Mutating a nanobody against a zinc-ribbon domain-containing protein from Oscillospiraceae

Target sequence: MGVLEDAVIKAKGAADFAGRKTGEFVELSKLRISIAEVDKKIEAEYLELGKMVYKASREHTDCTDYVQEKATAIDLLLKKRRDLEEKVNALRKVKKCPECSHENQFDANYCNKCGAKL

Starting nanobody, numbered sequentially along the chain: QVQLVESGGGLVQAGGSLRLSCAASGNIGNIYNMGWYRQTPGSQRELVATIVINKRRNAGNTNYVDSVKGRFTISGDNAKNTVYLQMSSLKPEDTAVYYCNLDASPRGGSRIYEYWGQGTQVTVSS

In silico complex, binder last:
Amino acid sequence: MGVLEDAVIKAKGAADFAGRKTGEFVELSKLRISIAEVDKKIEAEYLELGKMVYKASREHTDCTDYVQEKATAIDLLLKKRRDLEEKVNALRKVKKCPECSHENQFDANYCNKCGAKL
Amino acid sequence: QVQLVESGGGLVQAGGSLRLSCAASGNIGNIYNMGWYRQTPGSQRELVATIVINKRRNAGNTNYVDSVKGRFTISGDNAKNTVYLQMSSLKPEDTAVYYCNLDASPRGGSRIYEYWGQGTQVTVSS
Repeated sequence: MGVLEDAVIKAKGAADFAGRKTGEFVELSKLRISIAEVDKKIEAEYLELGKMVYKASREHTDCTDYVQEKATAIDLLLKKRRDLEEKVNALRKVKKCPECSHENQFDANYCNKCGAKL
Repeated sequence: QVQLVESGGGLVQAGGSLRLSCAASGNIGNIYNMGWYRQTPGSQRELVATIVINKRRNAGNTNYVDSVKGRFTISGDNAKNTVYLQMSSLKPEDTAVYYCNLDASPRGGSRIYEYWGQGTQVTVSS
């Protein structure tokens, strides 16, 4: 009686743990896809900016206002990418070194690779 | 240790289909992410599709980048420890080296649970 109830409780606990672990894998996968999508948008914006600057150079026209508007749009995308990356790092319990990009434990004060202050 | 072996790449005309396979061997565990990435010369390796594998359950959660939705399907076969990328309606823009990735460690600290294959070339001629 107690042995069967204990086995059911242990099986239930194992299923709950596996469900939570699976959820972490799913969340990480969705975040990585979102980052990949933002990266494609950033690449497209850089391409369009470069085309416009080249065209203005060949036509001897001023594109300063266009460049400023595009830079603002790119800044928003870069911020979105940074926010998503922070979510990935928080989920993975890591800090990235600002100098060498090495992944360190969340509670590290100095980079294990290059010694930079985190 | 885990090893990943990709296969199924090749030359195909635009509009055609290919099926990539990634066979995993070694002690993988019961829950992990697998993904397909692709890379052209001079560019960063980019994520294409992901699947969450849970060996206690069938069919995992799948996700795709927008450029391949409706054309590519990622799937898994737990009995063979293999994931597939079925590619259809192929475009010249899909030409790349395709890499299989396995990540059994959603939390960081150690990278010994992330693995890459050697890659398989896909060439789509117009």

All structures and effects described here are computed predictions about the interface, not measurements.

1. Problem: Pro106 in the binder's CDR3 packs against target Phe25. What does P106N do? Solution: Predicted affinity increases greatly, and this mutant becomes the reference. Asn106 has no steady contact, but the pose shifts: binder Asp103 now packs on target Phe25 and Leu28, and binder Ser105 hydrogen-bonds to target Lys21. Binder Asn33 and Asp66 lose hydrogen bonds, though Asp66 also escapes the like charge of target Glu37. Removing the rigid proline may let the loop settle better.

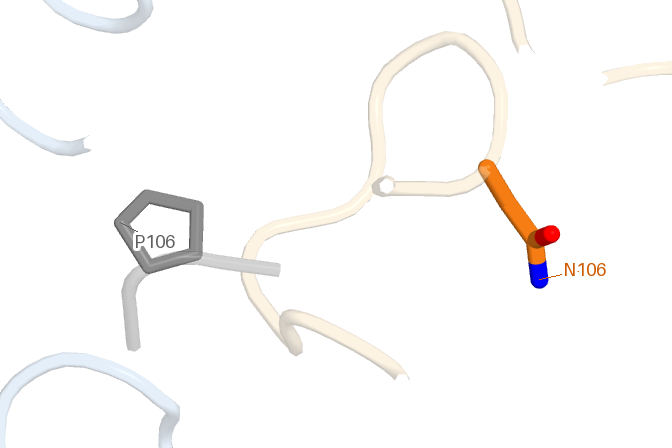
P106N with the old binder laid onto the new pose, old side chain gray and new orange; target residues, elsewhere blue, are too distant to be drawn. Throughout, dashed lines are the polar contacts of just the one model drawn; the text goes by what most predictions agree on, which may be fewer bonds.

2. Problem: In CDR3, Gly108 has no steady contact, and Ser110 grazes target Lys21, Leu91, Arg92 and Lys93. How does G108W+S110H fare? Solution: Predicted affinity decreases. The tryptophan only brushes target Phe17 and the histidine target Lys93, so the rings seem to add bulk without useful packing.

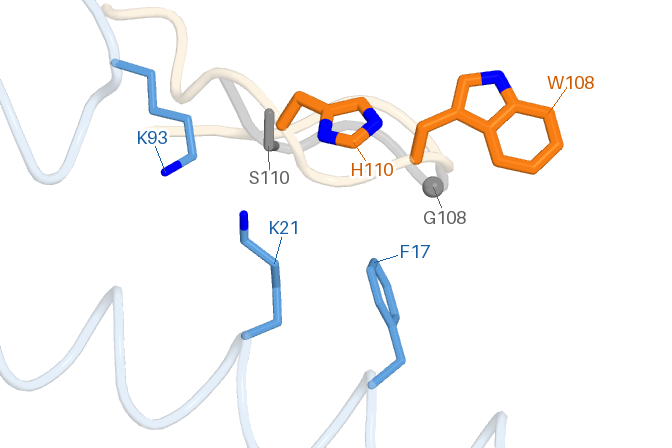
G108W+S110H with target Phe17, Lys21 and Lys93.

3. Problem: CDR2 Val52 packs on target Phe25 and Val26, while CDR3 Asp103 touches target Phe25 and Leu28 and forms a salt bridge with Arg32. What follows from V52L+D103S? Solution: Predicted affinity is lower. The pose shifts, the leucine trades target Val26 for Thr22, and the serine keeps only Phe25. Losing the link to target Arg32 is a plausible cause.

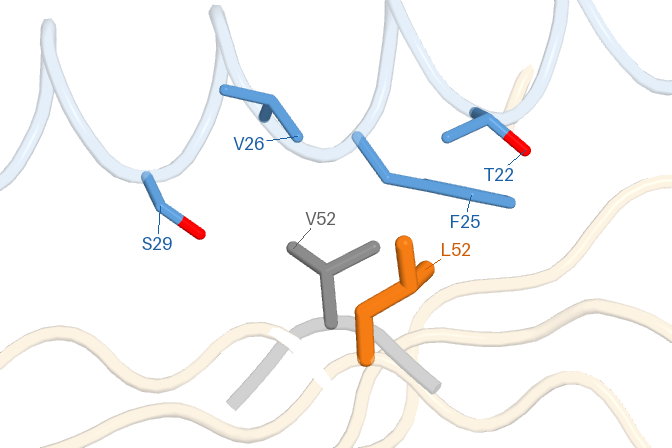
V52L with target Thr22, Phe25, Val26 and Ser29.

4. Problem: CDR1 Asn33 rests on target Phe25, and binder Asp103 pairs with target Arg32. What about N33L+D103R? Solution: The pair is predicted to be strongly deleterious. No reliable binding pose emerges, perhaps because the new arginine would face the positive charge of target Arg32.

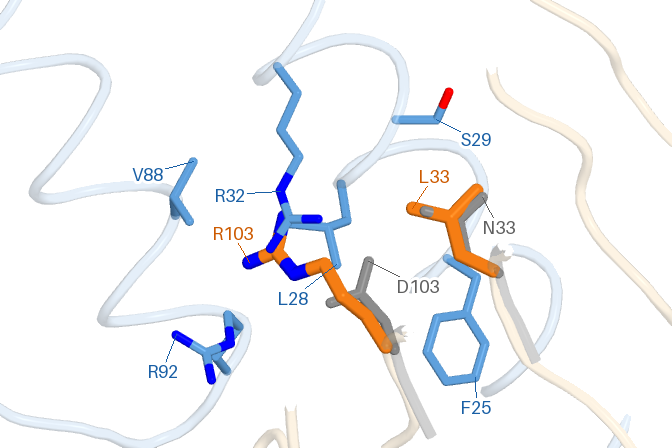
N33L+D103R laid onto the reference pose, with target Phe25, Leu28, Arg32 and Arg92.

5. Problem: CDR3 Arg111 packs on target Val94 and hydrogen-bonds to the backbone of target Glu103. What is the effect of R111E? Solution: It is predicted to be neutral. The glutamate packs on target Lys93, Val94 and Gln105, which may offset the lost bond and the like charge of nearby target Asp107.

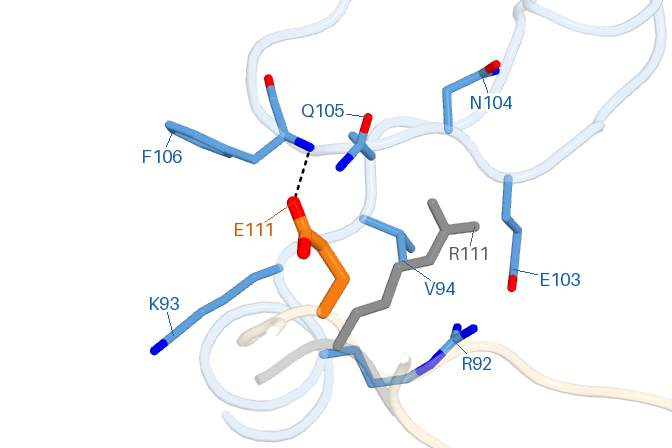
R111E with target Lys93, Val94, Glu103 and Gln105.

6. Problem: Binder Ser110 touches the target lightly, while CDR3 Ile112 packs on target Phe25, Leu28 and Arg92 and forms backbone hydrogen bonds with Arg92. How does S110H+I112W compare? Solution: Predicted affinity decreases sharply. The histidine grazes target Lys93. The tryptophan keeps the packing and adds target Glu24, but the backbone bonds vanish, suggesting that its bulk displaces the loop.

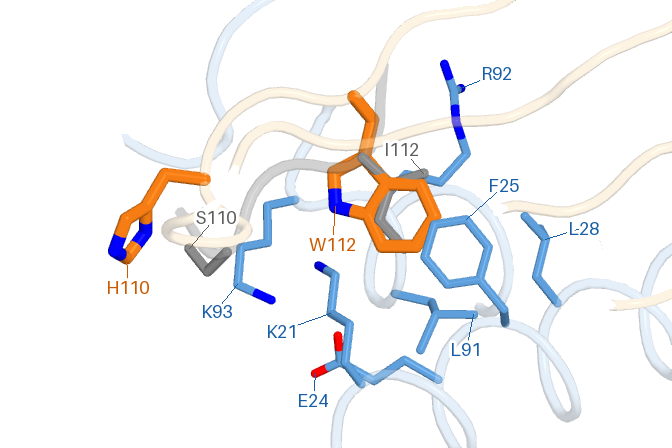
S110H+I112W with target Glu24, Phe25, Leu28, Arg92 and Lys93.

7. Problem: Binder Ser110 skims target Lys21, Leu91, Arg92 and Lys93. Does S110G matter? Solution: Predicted affinity is essentially unchanged. Glycine keeps most of these faint contacts, so the serine side chain probably contributes little.

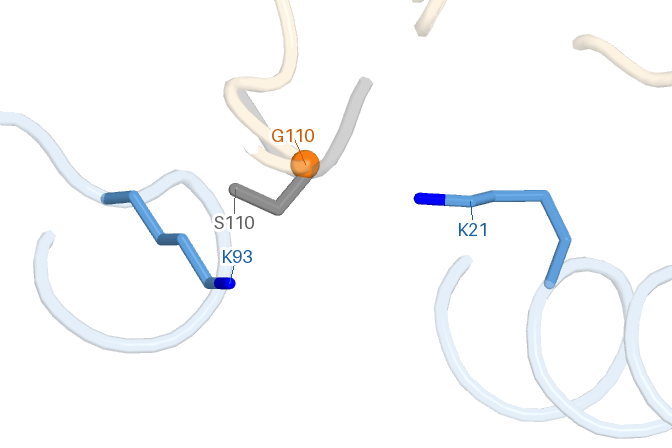
S110G with target Lys21 and Lys93.

8. Problem: Binder Asn33 touches target Phe25, and binder Asp103 contacts target Phe25, Leu28 and Arg32. What does N33L+D103N do? Solution: The pair is predicted to be beneficial and becomes the reference. Leu33 spreads across target Phe25, Leu28 and Ser29, while Asn103 packs on target Leu28 and holds Arg32 by a hydrogen bond instead of a salt bridge. Broader nonpolar packing with a retained polar link may explain the gain, though neither mutation is tested alone.

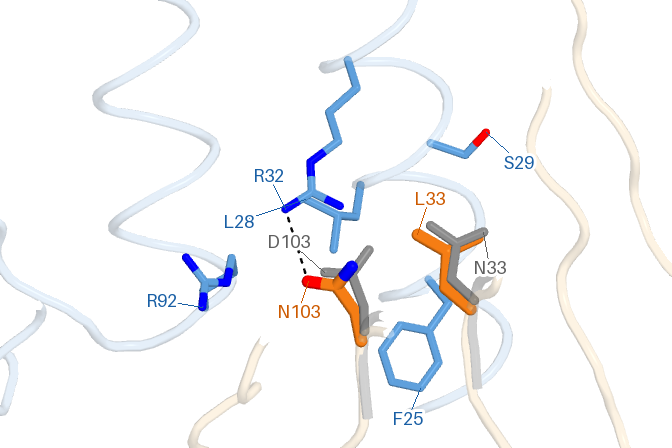
N33L+D103N with target Phe25, Leu28, Ser29 and Arg32.

9. Problem: CDR1 Ile31 lies against target Ala18, Lys21 and Phe25. What happens with I31L? Solution: Predicted affinity stays about level. Leucine keeps these contacts and adds target Thr22, so either nonpolar shape appears to fit.

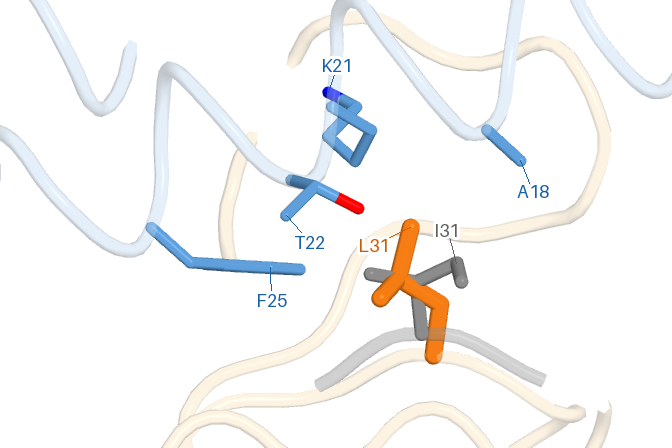
I31L with target Ala18, Lys21, Thr22 and Phe25.

10. Problem: Binder Leu33 covers target Phe25, Leu28 and Ser29, and CDR2 Thr50 hydrogen-bonds to that serine. How does L33V+T50K fare? Solution: Predicted affinity is far lower, and the model finds no dependable pose. Valine has less reach, and a long lysine may fit poorly near target Lys30 and Arg32; either could be responsible.

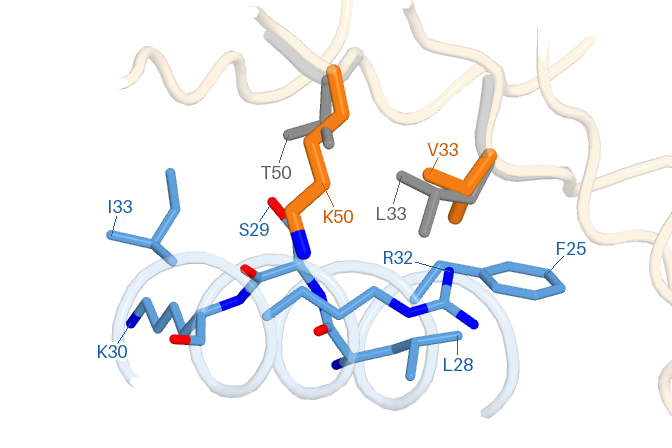
L33V+T50K laid onto the reference pose, with target Phe25, Ser29, Lys30 and Arg32.

11. Problem: Binder Ser110 now packs on target Lys93. What does S110W bring? Solution: Predicted affinity decreases. Tryptophan touches the same lysine, so contacts do not explain the loss; this stretch of loop may simply prefer small residues.

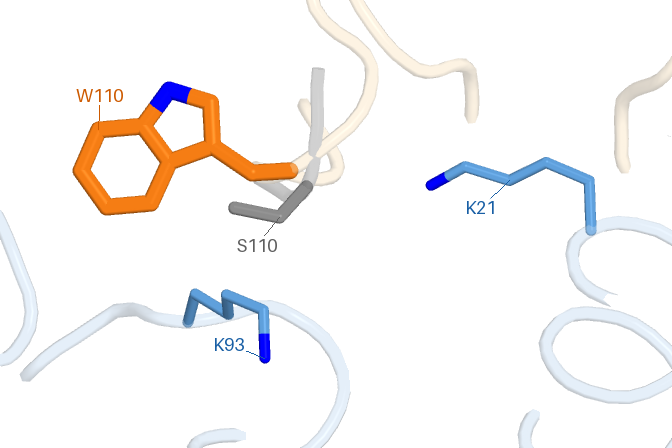
S110W with target Lys21 and Lys93.

12. Problem: Binder Ile112 packs on target Phe25 and Arg92, with backbone hydrogen bonds to the latter. What is the effect of I112Y? Solution: It is predicted to be highly deleterious. Tyrosine keeps the packing and hydrogen-bonds to target Lys21 and Glu24, yet the backbone bonds disappear, and binder Arg111 releases target Val94 and Glu103. The ring probably pushes the loop out of register.

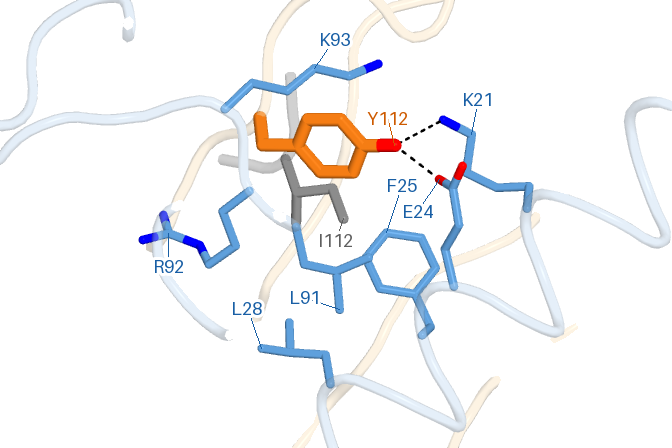
I112Y with target Lys21, Glu24, Phe25 and Arg92.

13. Problem: Binder Leu33 sits on target Phe25, Leu28 and Ser29, and binder Ser110 on target Lys93. What about L33T+S110V? Solution: Predicted affinity decreases steeply. The valine still meets target Lys93, but the shorter, more polar threonine only skims target Phe25 and Ser29. That lost packing is a likely contributor.

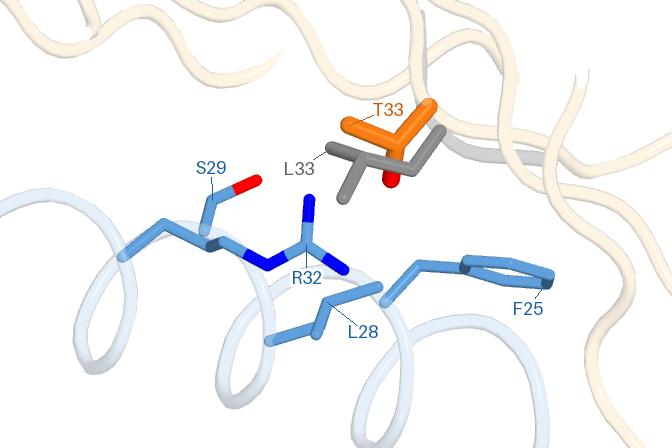
L33T with target Phe25, Leu28, Ser29 and Arg32.

14. Problem: CDR2 Asn54 brushes target Thr22, while binder Ile112 packs on target Phe25 and bonds to Arg92. How does N54D+I112F compare? Solution: Predicted affinity is lower. The aspartate gains a hydrogen bond to target Thr22, but phenylalanine, like the other rings tried at 112, loses the backbone bonds to target Arg92, which may outweigh it.

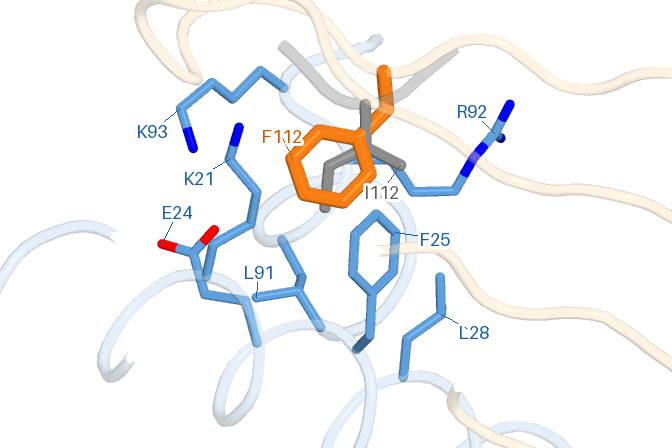
I112F with target Lys21, Phe25 and Arg92.

15. Problem: CDR1 Tyr32 grazes target Phe25, and binder Val52 packs on target Phe25 and Val26. What follows from Y32S+V52A? Solution: The pair is predicted to be neutral. The serine still grazes target Phe25, and the alanine packs on it but loses Val26. Neither larger side chain seems essential.

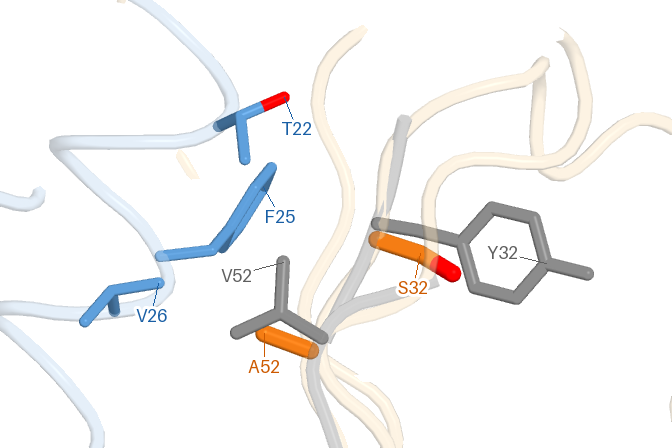
Y32S+V52A with target Thr22, Phe25 and Val26.

16. Problem: Binder Val52 contacts target Phe25 and Val26. What does V52L do alone? Solution: Predicted affinity hardly moves. Leucine again exchanges target Val26 for Thr22. This points to D103S as the cost in mutant 3, although the reference has since changed.

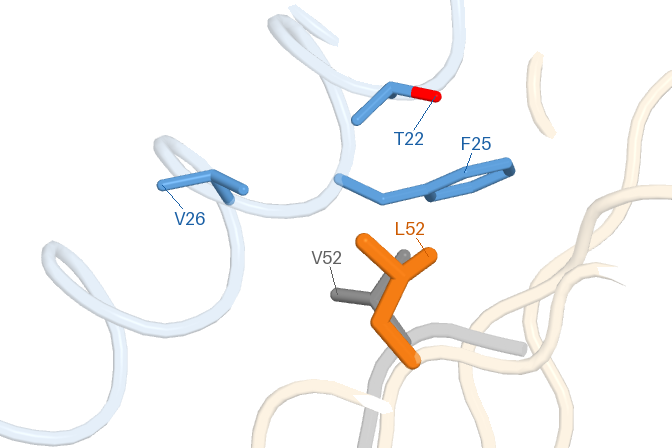
V52L with target Thr22, Phe25 and Val26.

17. Problem: Binder Leu33 spans target Phe25, Leu28 and Ser29, and binder Ser110 meets target Lys93. How does L33V+S110D fare? Solution: Predicted affinity is much lower. The valine reaches only target Phe25, and the aspartate brushes target Lys93 without a salt bridge. Shortening residue 33 again seems costly, though it is never tested alone.

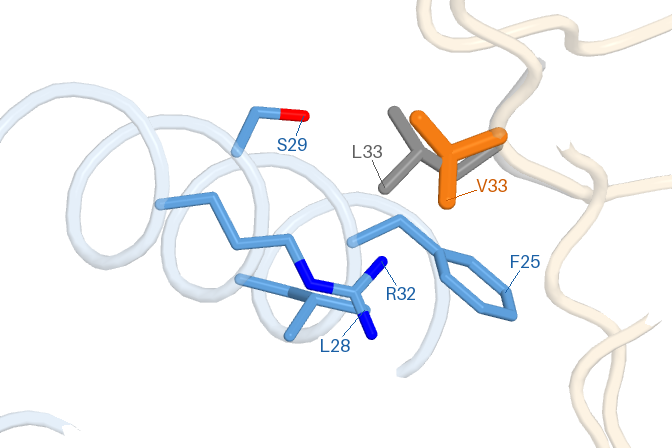
L33V with target Phe25, Leu28, Ser29 and Arg32.

18. Problem: Binder Thr50 hydrogen-bonds to target Ser29, and binder Gly108 just reaches target Phe17. What happens with T50R+G108I? Solution: The pair is predicted to be severely deleterious, leaving no trustworthy pose. As with lysine, a long positive side chain may not fit at 50, but losing glycine's flexibility could also matter.

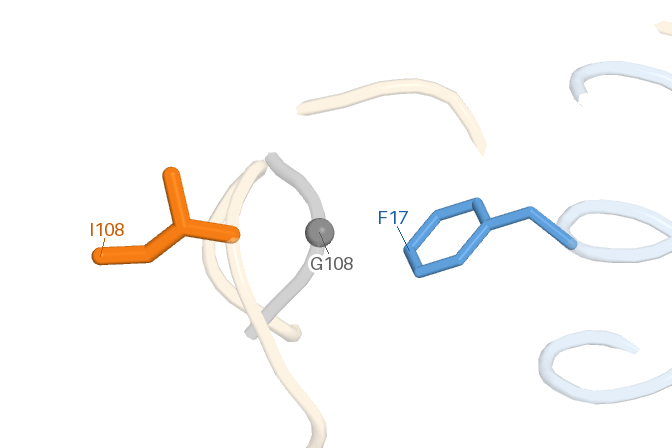
G108I laid onto the reference pose, with target Phe17.

The best design is mutant 8, carrying N33L+D103N+P106N, with predicted affinity far higher than at the start: QVQLVESGGGLVQAGGSLRLSCAASGNIGNIYLMGWYRQTPGSQRELVATIVINKRRNAGNTNYVDSVKGRFTISGDNAKNTVYLQMSSLKPEDTAVYYCNLNASNRGGSRIYEYWGQGTQVTVSS

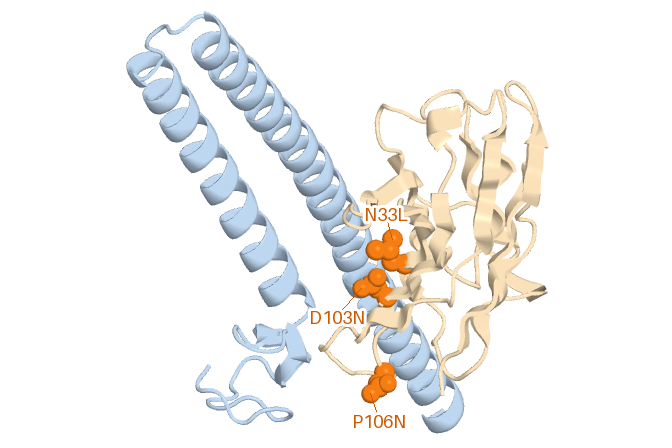
The final complex, target pale blue and binder pale orange, with the side chains of N33L, D103N and P106N as orange spheres.

The predictions favor a binder that covers the target's helical face around Phe25, Leu28 and Ser29 with aliphatic side chains: leucine at binder position 33, isoleucine or leucine at 31, and a small to medium one at 52. They favor polar partners alongside, with binder Thr50 bonding to target Ser29 and binder Asn103 to target Arg32. In CDR3 they prefer asparagine to proline at 106, a small residue at 110, and isoleucine at 112, whose backbone pairs with target Arg92.

They disfavor aromatic rings at binder positions 110 and 112. On the evidence of paired mutations only, they also argue against valine or threonine at 33, long positive side chains at 50 or 103, and bulk at 108.